# Nanobody variants against a GatB/YqeY domain-containing protein

The target was a GatB/YqeY domain-containing protein from Alphaproteobacteria.

Target sequence: MPEHHPEPDHAGQMKARMRLDLKEAMKGKRAEEITVLRVLLAAIDNAEAPDIGSAPLQVAGLSNEVERLALSPEKLRAILAAEIADREQAAAQFAPLGQGERAEALLREAEIVRRYCGG

Starting nanobody, numbered sequentially along the chain: EVQLVESGGGLVQPGGSLRLSCAASGIISPLSKLGWFRQAPGQEREFVAAIGVFSGSTDYSDSAEGRFTISRDNAKNTVYLQMNSLKPEDTGVYFCARIRRFGQGDELPVWGQGTQVTVSS

The two are predicted to dock like this:
């Protein structure tokens, strides 16, 4: 009897890992990790969402399911890379403004994101 | 890092049209918006229009609504501002911007260098 072997849901697996890590960060009251993980989950959810202007509610009344775009591992990696780059660029802008503590906080956030880039 | 290059400005008569382009390079987060601000001589930059990078949702200032249309070419990381029914008060330097809020509430737009729009007879 053949078993059901759905395609790997790379984004779903990554989100499950992030949600578990978020729970642990909340128990440890690690505010920076909590903030970053919530942003990453939102970024992945945003990338999976259909274009609301072109998708007629997914005919939601018929199936009660929301169609999500499958994210390739390459796309997922690009999303994480963007979150790192945005923080590094902002840190570079804050440092010359005499706001070194904010710049360092952004760099620590970038390192949190980097934890998920290896796989 | 994100870099933005605007083009498409010029001199146009009142009632005319222009289409501005903003080419974005670099990796852009799904949480970002790309948009347009403008600056008239002696004034501060003011918001014109923005579009969500992946959502496609649009926002317009009161002065732009009905006359301007923002759009994005997802394949090229390019944002357009179609400006119709131009008026002399639309004159100014138009800047493309990447707008992003970080988890600490920090918001520092990335700016392009700007393109001049002059509406004069």
């Amino acid at each position: 009897m053949p078993e059901h072997h759905p395609e790997p849901d790379h984004a779903g697996q990554m989100k499950a890992r992030m949600r578990l890590d978020l729970k642990e960060a909340m128990k440890g009251k690690r505010a920076e990790e909590i903030t970053v993980l919530r942003v990453l989950l939102a970024a992945i959810d945003n990338a999976e969402a259909p274009d609301i202007g072109s998708a007629p509610l997914q005919v939601a009344g018929l199936s009660n399911e929301v169609e999500r775009l499958a994210l390739s591992p390459e796309k997922l990696r690009a999303i994480l890379a963007a979150e790192i780059a945005d923080r590094e660029q902002a840190a570079a802008q804050f440092a010359p403004l005499g706001q070194g503590e904010r710049a360092e906080a952004l760099l620590r956030e970038a390192e949190i994101v980097r934890r998920y880039c290896g796989g | 890092e994100v870099q933005l290059v605007e083009s498409g400005g010029g001199l146009v008569q009142p009632g005319g049209s222009l289409r501005l382009s903003c080419a974005a390079s670099g990796i852009i987060s799904p949480l970002s918006k790309l948009g347009w601000f403008r600056q008239a001589p002696g004034q501060e930059r003011e918001f014109v229009a923005a579009i969500g990078v992946f959502s496609g949702s649009t926002d317009y200032s009161d002065s732009a609504e009905g006359r301007f249309t923002i759009s994005r070419d997802n394949a090229k990381n390019t944002v357009y501002l179609q400006m119709n029914s131009l008026k002399p008060e639309d004159t100014g330097v138009y800047f493309c911007a990447r707008i992003r809020r970080f988890g600490q509430g920090d918001e520092l737009p990335v700016w392009g260098q700007g393109t001049q729009v002059t509406v004069s007879s």

All structures and binding effects were computed, not measured, and may be mistaken.

## 1. L108S

Binder Leu108, in CDR3, rested against target Gln93 and Phe94. L108S was expected to weaken binding greatly. The variant could not be placed reliably, perhaps because serine offered too little nonpolar surface. The starting design remained the parent.

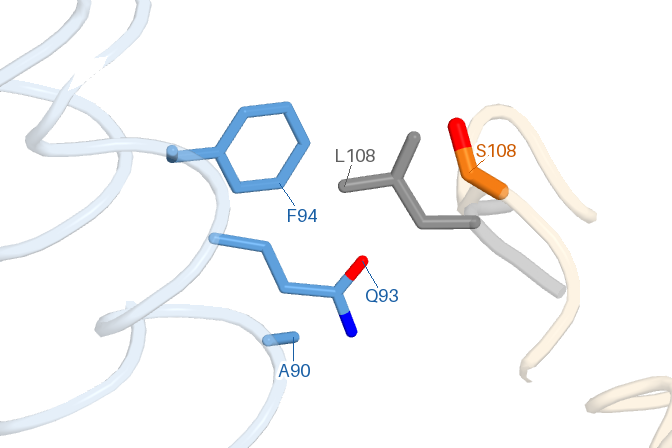
L108S laid onto the parent's pose, with the old side chain gray, the new one orange, and target Ala90, Gln93 and Phe94 blue. Here and below, any dashes link polar atoms that lie close in one sampled model; a bond that most other predictions lack is treated as absent in the text.

## 2. P109L

Pro109 in CDR3 only grazed target Gln93. For predicted binding, P109L was highly beneficial, and the variant became the parent. Leu109 made a backbone hydrogen bond to Gln93, plausibly because replacing proline frees an amide and relaxes the backbone. Binder Arg98 also gained a hydrogen bond to target Gln89, while binder Leu108 exchanged target Phe94 for Asp86.

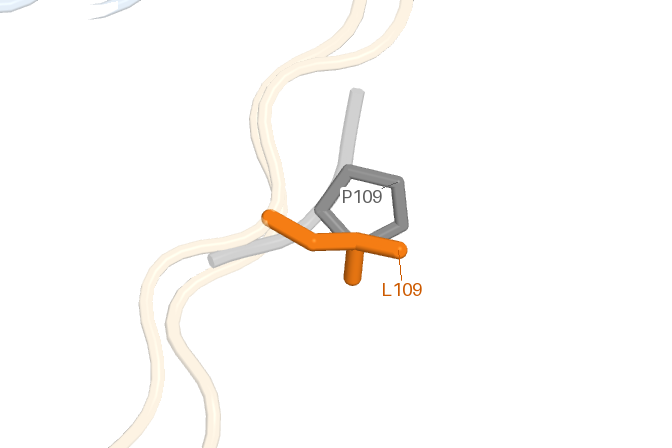
P109L, with no target residue near enough to draw.

## 3. L31D

In the parent, Leu31 of CDR1 touched target Ala43. With L31D, the binder was predicted to bind better, and the edit was carried forward. The pose shifted, Asp31 found no stable partner, and hydrogen bonds to target Glu83 and Gln89 disappeared. These contacts did not explain the gain.

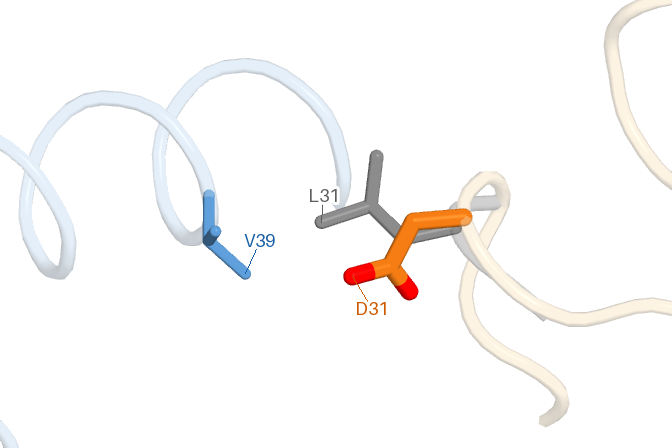
L31D near target Val39, with the old binder laid onto the new pose.

## 4. E107A

Glu107 in CDR3 brushed target Phe94. The computed result for E107A was essentially unaltered binding. Ala107 settled against target Ala90, and new backbone hydrogen bonds to target Gln89 and Gln93 may have offset packing lost at Ala82 and Phe94. The parent stayed.

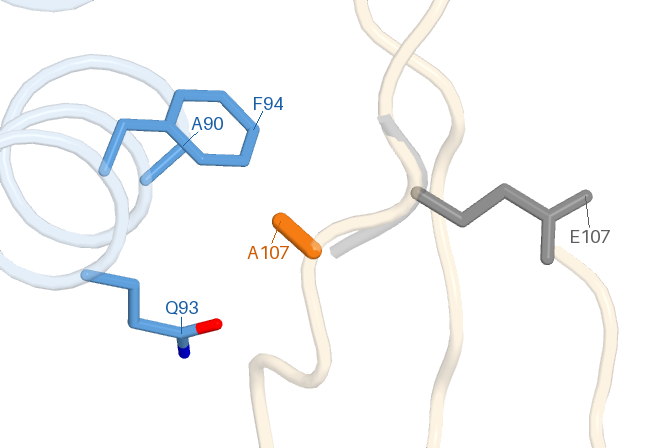
E107A beside target Ala90, Gln93 and Phe94.

## 5. D31A

Binder Asp31 had no lasting contact with the target. As modelled, D31A was a large loss for binding. Ala31 had no partner either, so the cause was unclear. Aspartate may have helped through its charge or by shaping CDR1.

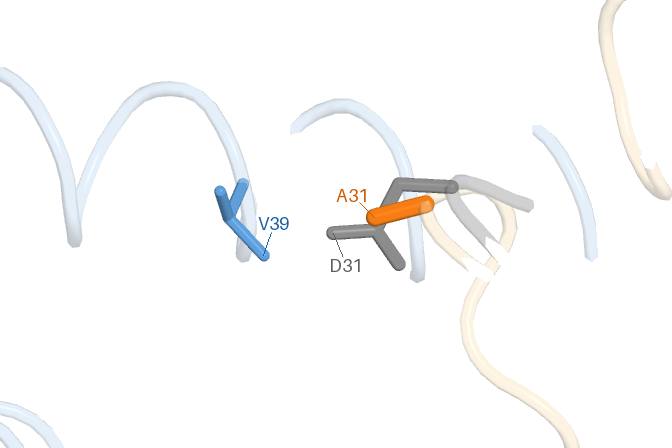
D31A near target Val39.

## 6. R100H

Arg100 in CDR3 formed salt bridges with target Glu83 and Asp86, close to the like-charged target Arg87. R100H was expected to weaken binding sharply. His100 touched and hydrogen-bonded Asp86, but the salt bridges were gone. Histidine, shorter and mostly uncharged, probably could not serve both acids.

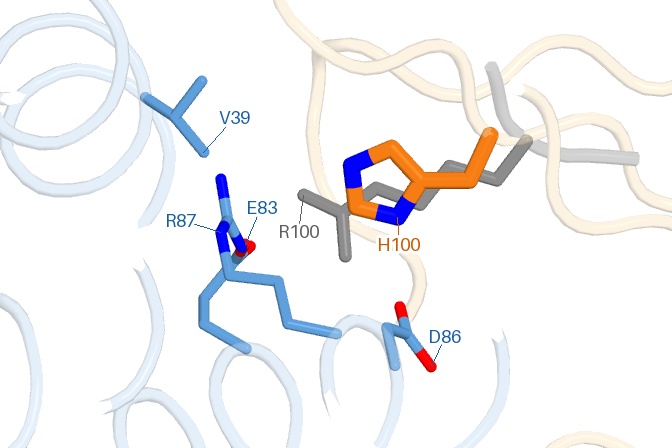
R100H among target Val39, Glu83, Asp86 and Arg87.

## 7. I27F

Ile27 in CDR1 lay along target Lys75, Ala78, Ile79 and Ala82. For modelled binding, I27F was detrimental. Phe27 kept Ile79 and Ala82 and reached target Ala43, but left Lys75 and Ala78. The ring seemed to fit this helical surface less well than a branched aliphatic chain.

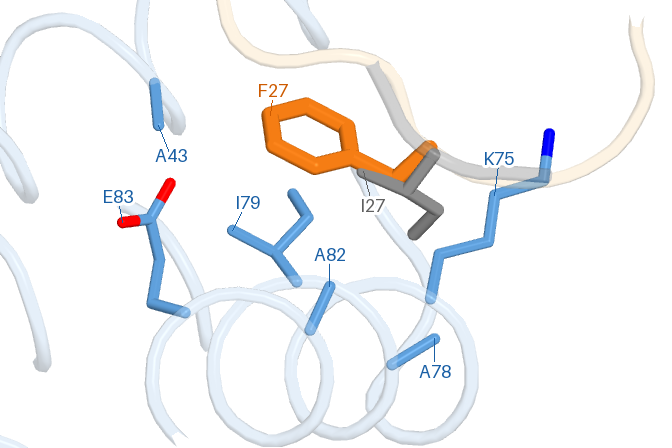
I27F with target Ala43, Lys75, Ala78, Ile79 and Ala82.

## 8. R98G

Arg98 in CDR3 formed a salt bridge with target Asp86. With R98G, the binder was predicted to bind far worse. No dependable pose emerged. Glycine removed the charge and may also have loosened the base of the loop.

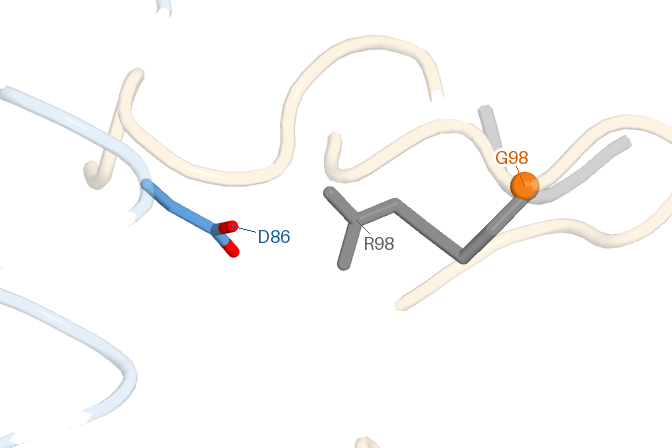
R98G laid onto the parent's pose beside target Asp86.

## 9. F102T

Phe102 in CDR3 nestled among target Asp86, Arg87, Ala90 and Leu106. Much weaker binding was computed for F102T. The variant's placement was uncertain, and threonine was probably too small and polar to cover this patch.

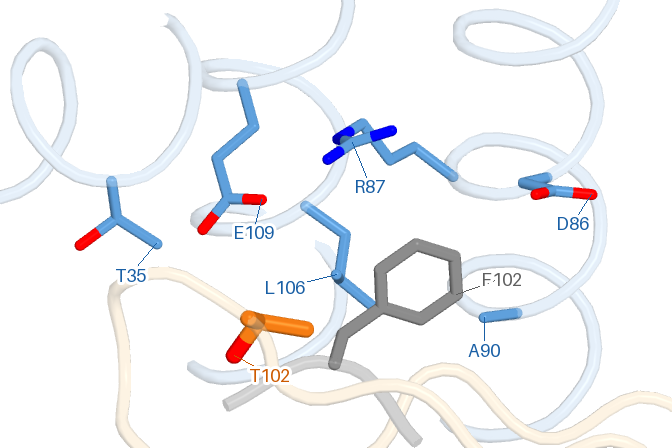
F102T with target Asp86, Arg87, Ala90 and Leu106.

## 10. R100A and G105Q

In CDR3, Arg100 bridged target Glu83 and Asp86, while Gly105 skimmed target Arg102. By prediction, R100A with G105Q was a heavy loss for binding, and no reliable pose resulted. Removing the salt bridges was a plausible cause, but neither edit was tested alone.

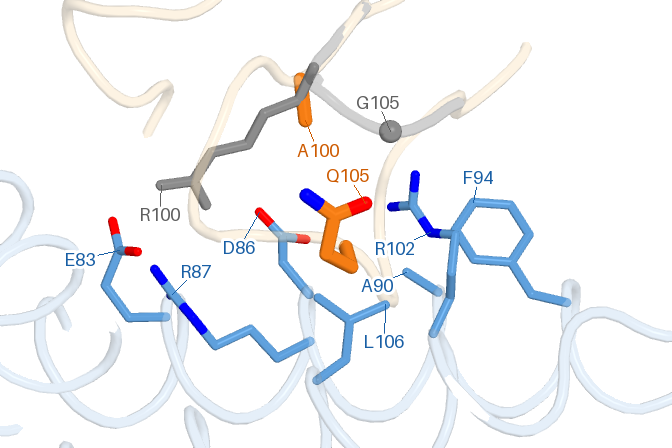
R100A and G105Q laid onto the parent's pose near target Glu83, Asp86 and Arg102.

## 11. P30Y

Pro30 in CDR1 sat against target Ala42, Ala43 and Asn46. P30Y was expected to weaken binding. Tyr30 touched the same residues, so the contacts offered no explanation. Proline's rigidity may have held the loop in a useful shape.

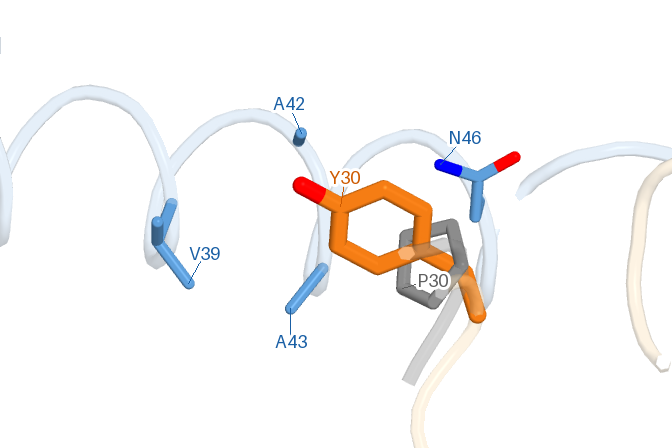
P30Y against target Ala42, Ala43 and Asn46.

## 12. L108M

Binder Leu108 now leaned on target Asp86, Gln89 and Ala90. For predicted binding, L108M was about neutral, and it was not kept. Met108 retained Gln89 and Ala90 but not Asp86, suggesting that a similarly sized nonpolar chain could stand in.

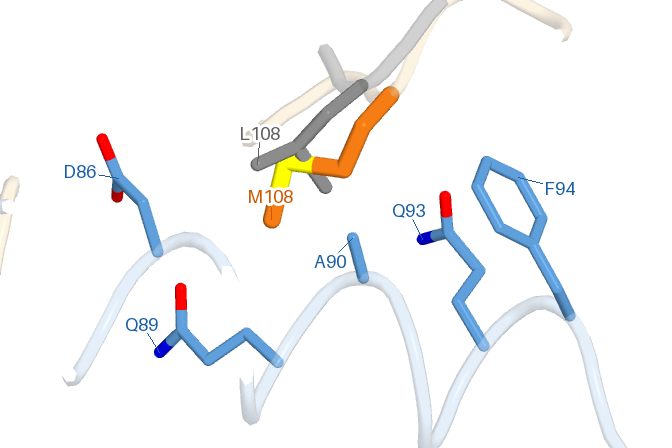
L108M beside target Asp86, Gln89 and Ala90.

## 13. G105M

Binder Gly105 made only glancing contact with target Arg102. With G105M, the binder was expected to bind much worse. Met105 added no firm contact, the pose moved, and binder Asp106 and Leu108 lost packing. The loop may have needed glycine's backbone freedom.

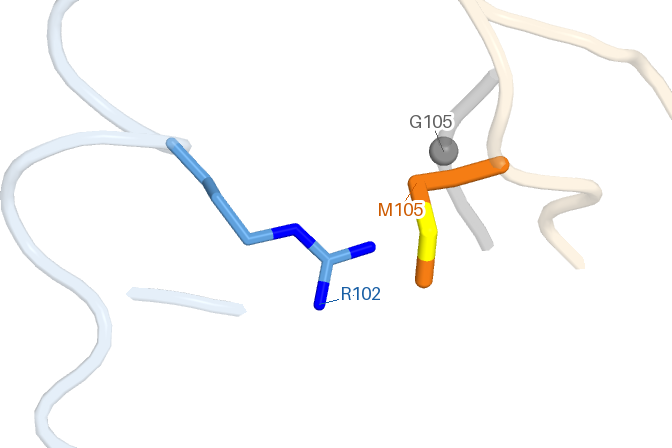
G105M near target Arg102.

## 14. F102W

Binder Phe102 covered target Asp86, Arg87, Ala90 and Leu106. Computation gave weaker binding for F102W. Trp102 held no steady contact, while binder Arg101 paired with target Glu109 but approached the positive target Arg87. The larger ring probably did not fit where phenylalanine had.

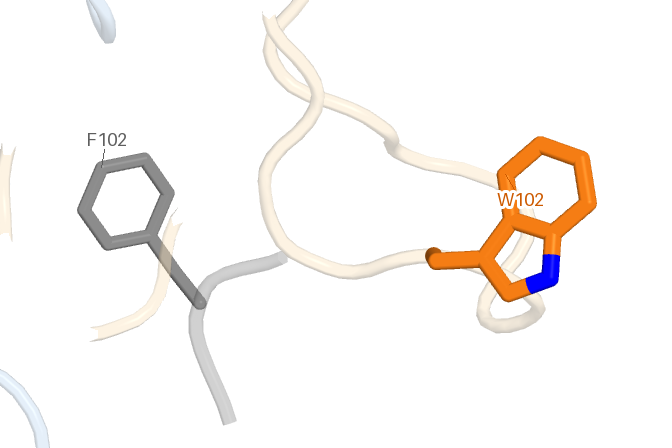
F102W, with the old binder laid onto the new pose and no target residue near enough to draw.

## 15. P30I and R98Y

Binder Pro30 touched target Ala42, Ala43 and Asn46, and binder Arg98 paired with target Asp86. As modelled, P30I with R98Y was a major loss for binding. Ile30 lost Ala43, Tyr98 replaced the salt bridge with packing and a hydrogen bond, and other CDR3 contacts rearranged. Either edit, or both, could have been responsible.

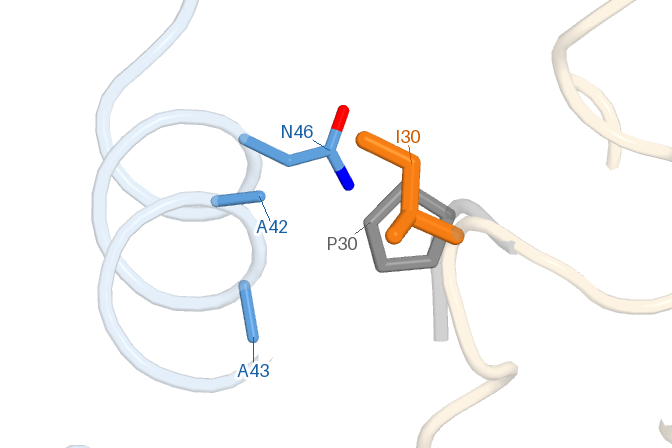
P30I against target Ala42, Ala43 and Asn46.

## 16. R100K and L108K

Binder Arg100 engaged target Glu83 and Asp86, and binder Leu108 met target Asp86, Gln89 and Ala90. Together, R100K and L108K were expected to weaken binding severely. No trustworthy pose was found. Lysine may have lacked arginine's reach at 100 or brought unwelcome charge to 108, but the effects could not be separated.

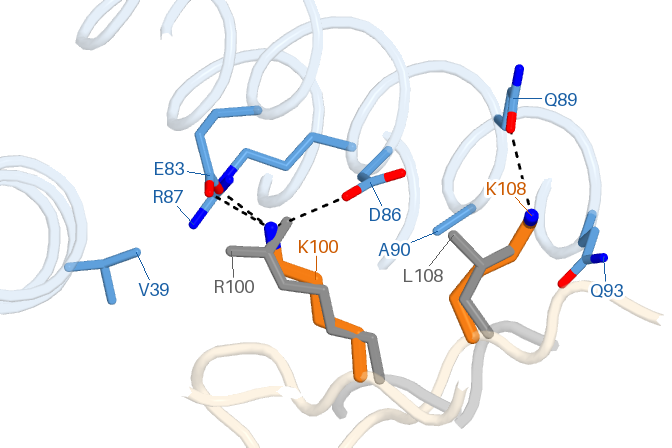
R100K and L108K with target Glu83, Asp86, Gln89 and Ala90.

## 17. P30V

The ring of binder Pro30 contacted target Ala42, Ala43 and Asn46. For computed binding, P30V was strongly detrimental, and the pose was uncertain. Valine is near proline in size, which suggested that the backbone constraint mattered more than bulk.

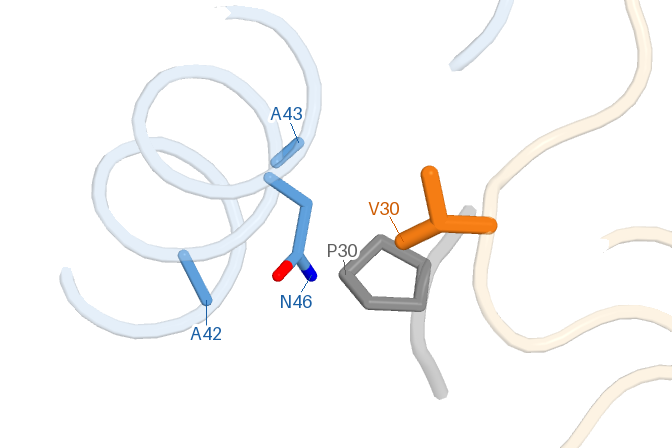
P30V beside target Ala42, Ala43 and Asn46.

## 18. F54T

Phe54 in CDR2 scarcely reached target Asn46. With F54T, the binder was predicted to bind about equally well. Thr54 was just as peripheral, which probably made the ring dispensable. The parent was retained.

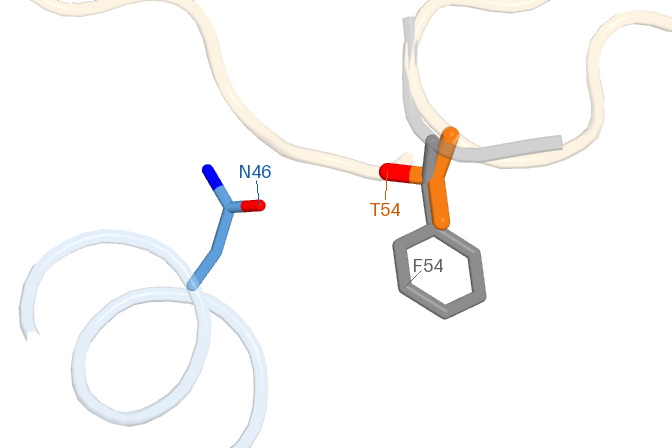
F54T near target Asn46.

## 19. E107A and L108S

Binder Glu107 lightly touched target Phe94, and binder Leu108 rested on target Asp86, Gln89 and Ala90. Tighter binding was computed for E107A with L108S, and both were kept. Ser108 stayed against Ala90 and hydrogen-bonded target Gln93. Backbone hydrogen bonds formed from binder Gln104 and Asp106 to target Arg102, and from binder Leu109 to Gln93, perhaps outweighing packing lost at target Lys75 and Phe94.

E107A alone had been about neutral, and L108S had been a large predicted loss in the starting design. Serine's value therefore seemed to depend on the other edits present.

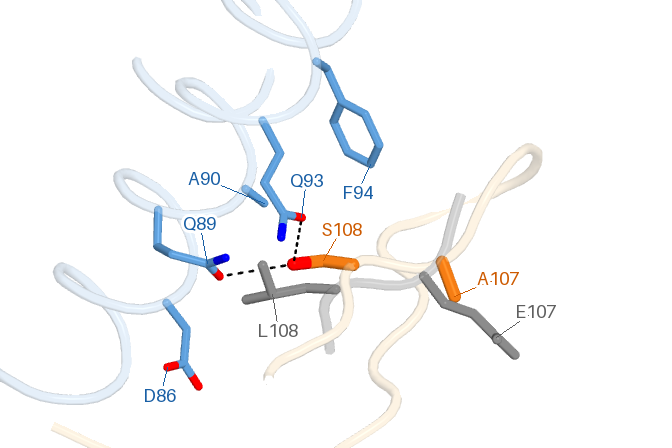
E107A and L108S with target Asp86, Gln89, Ala90, Gln93 and Phe94.

## The best design and what the predictions favored

The best design came from trial 19 and carried L31D, E107A, L108S and P109L. It was predicted to bind far better than the start, with a confidently modelled interface.

Final sequence: EVQLVESGGGLVQPGGSLRLSCAASGIISPDSKLGWFRQAPGQEREFVAAIGVFSGSTDYSDSAEGRFTISRDNAKNTVYLQMNSLKPEDTGVYFCARIRRFGQGDASLVWGQGTQVTVSS

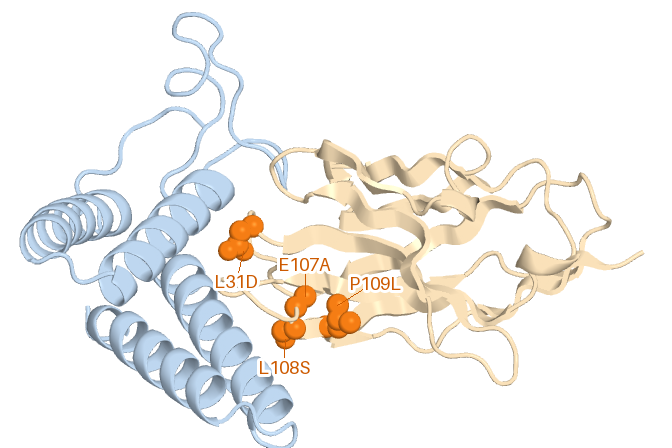
The final complex, with the target pale blue, the binder pale orange and side chains differing from the start as orange spheres.

The predictions favored a CDR3 that met the target's helical face with both charge and shape: arginines at 98 and 100 for the acidic patch of target Glu83 and Asp86, and phenylalanine at 102 against target Ala90, Leu106 and their neighbors. They also favored glycine at binder position 105, alanine at 107 together with serine at 108, and leucine over proline at 109, a stretch that hydrogen-bonded target Gln93 and Arg102.

In CDR1, they preferred aliphatic Ile27 and rigid Pro30 against the target's alanine-rich surfaces, and Asp31 despite its lack of steady contact. Binder position 54 tolerated threonine. The changes to avoid, by these predictions, were replacing either arginine, Pro30 or Gly105, putting a bulky ring at 27, and making residue 102 smaller or larger.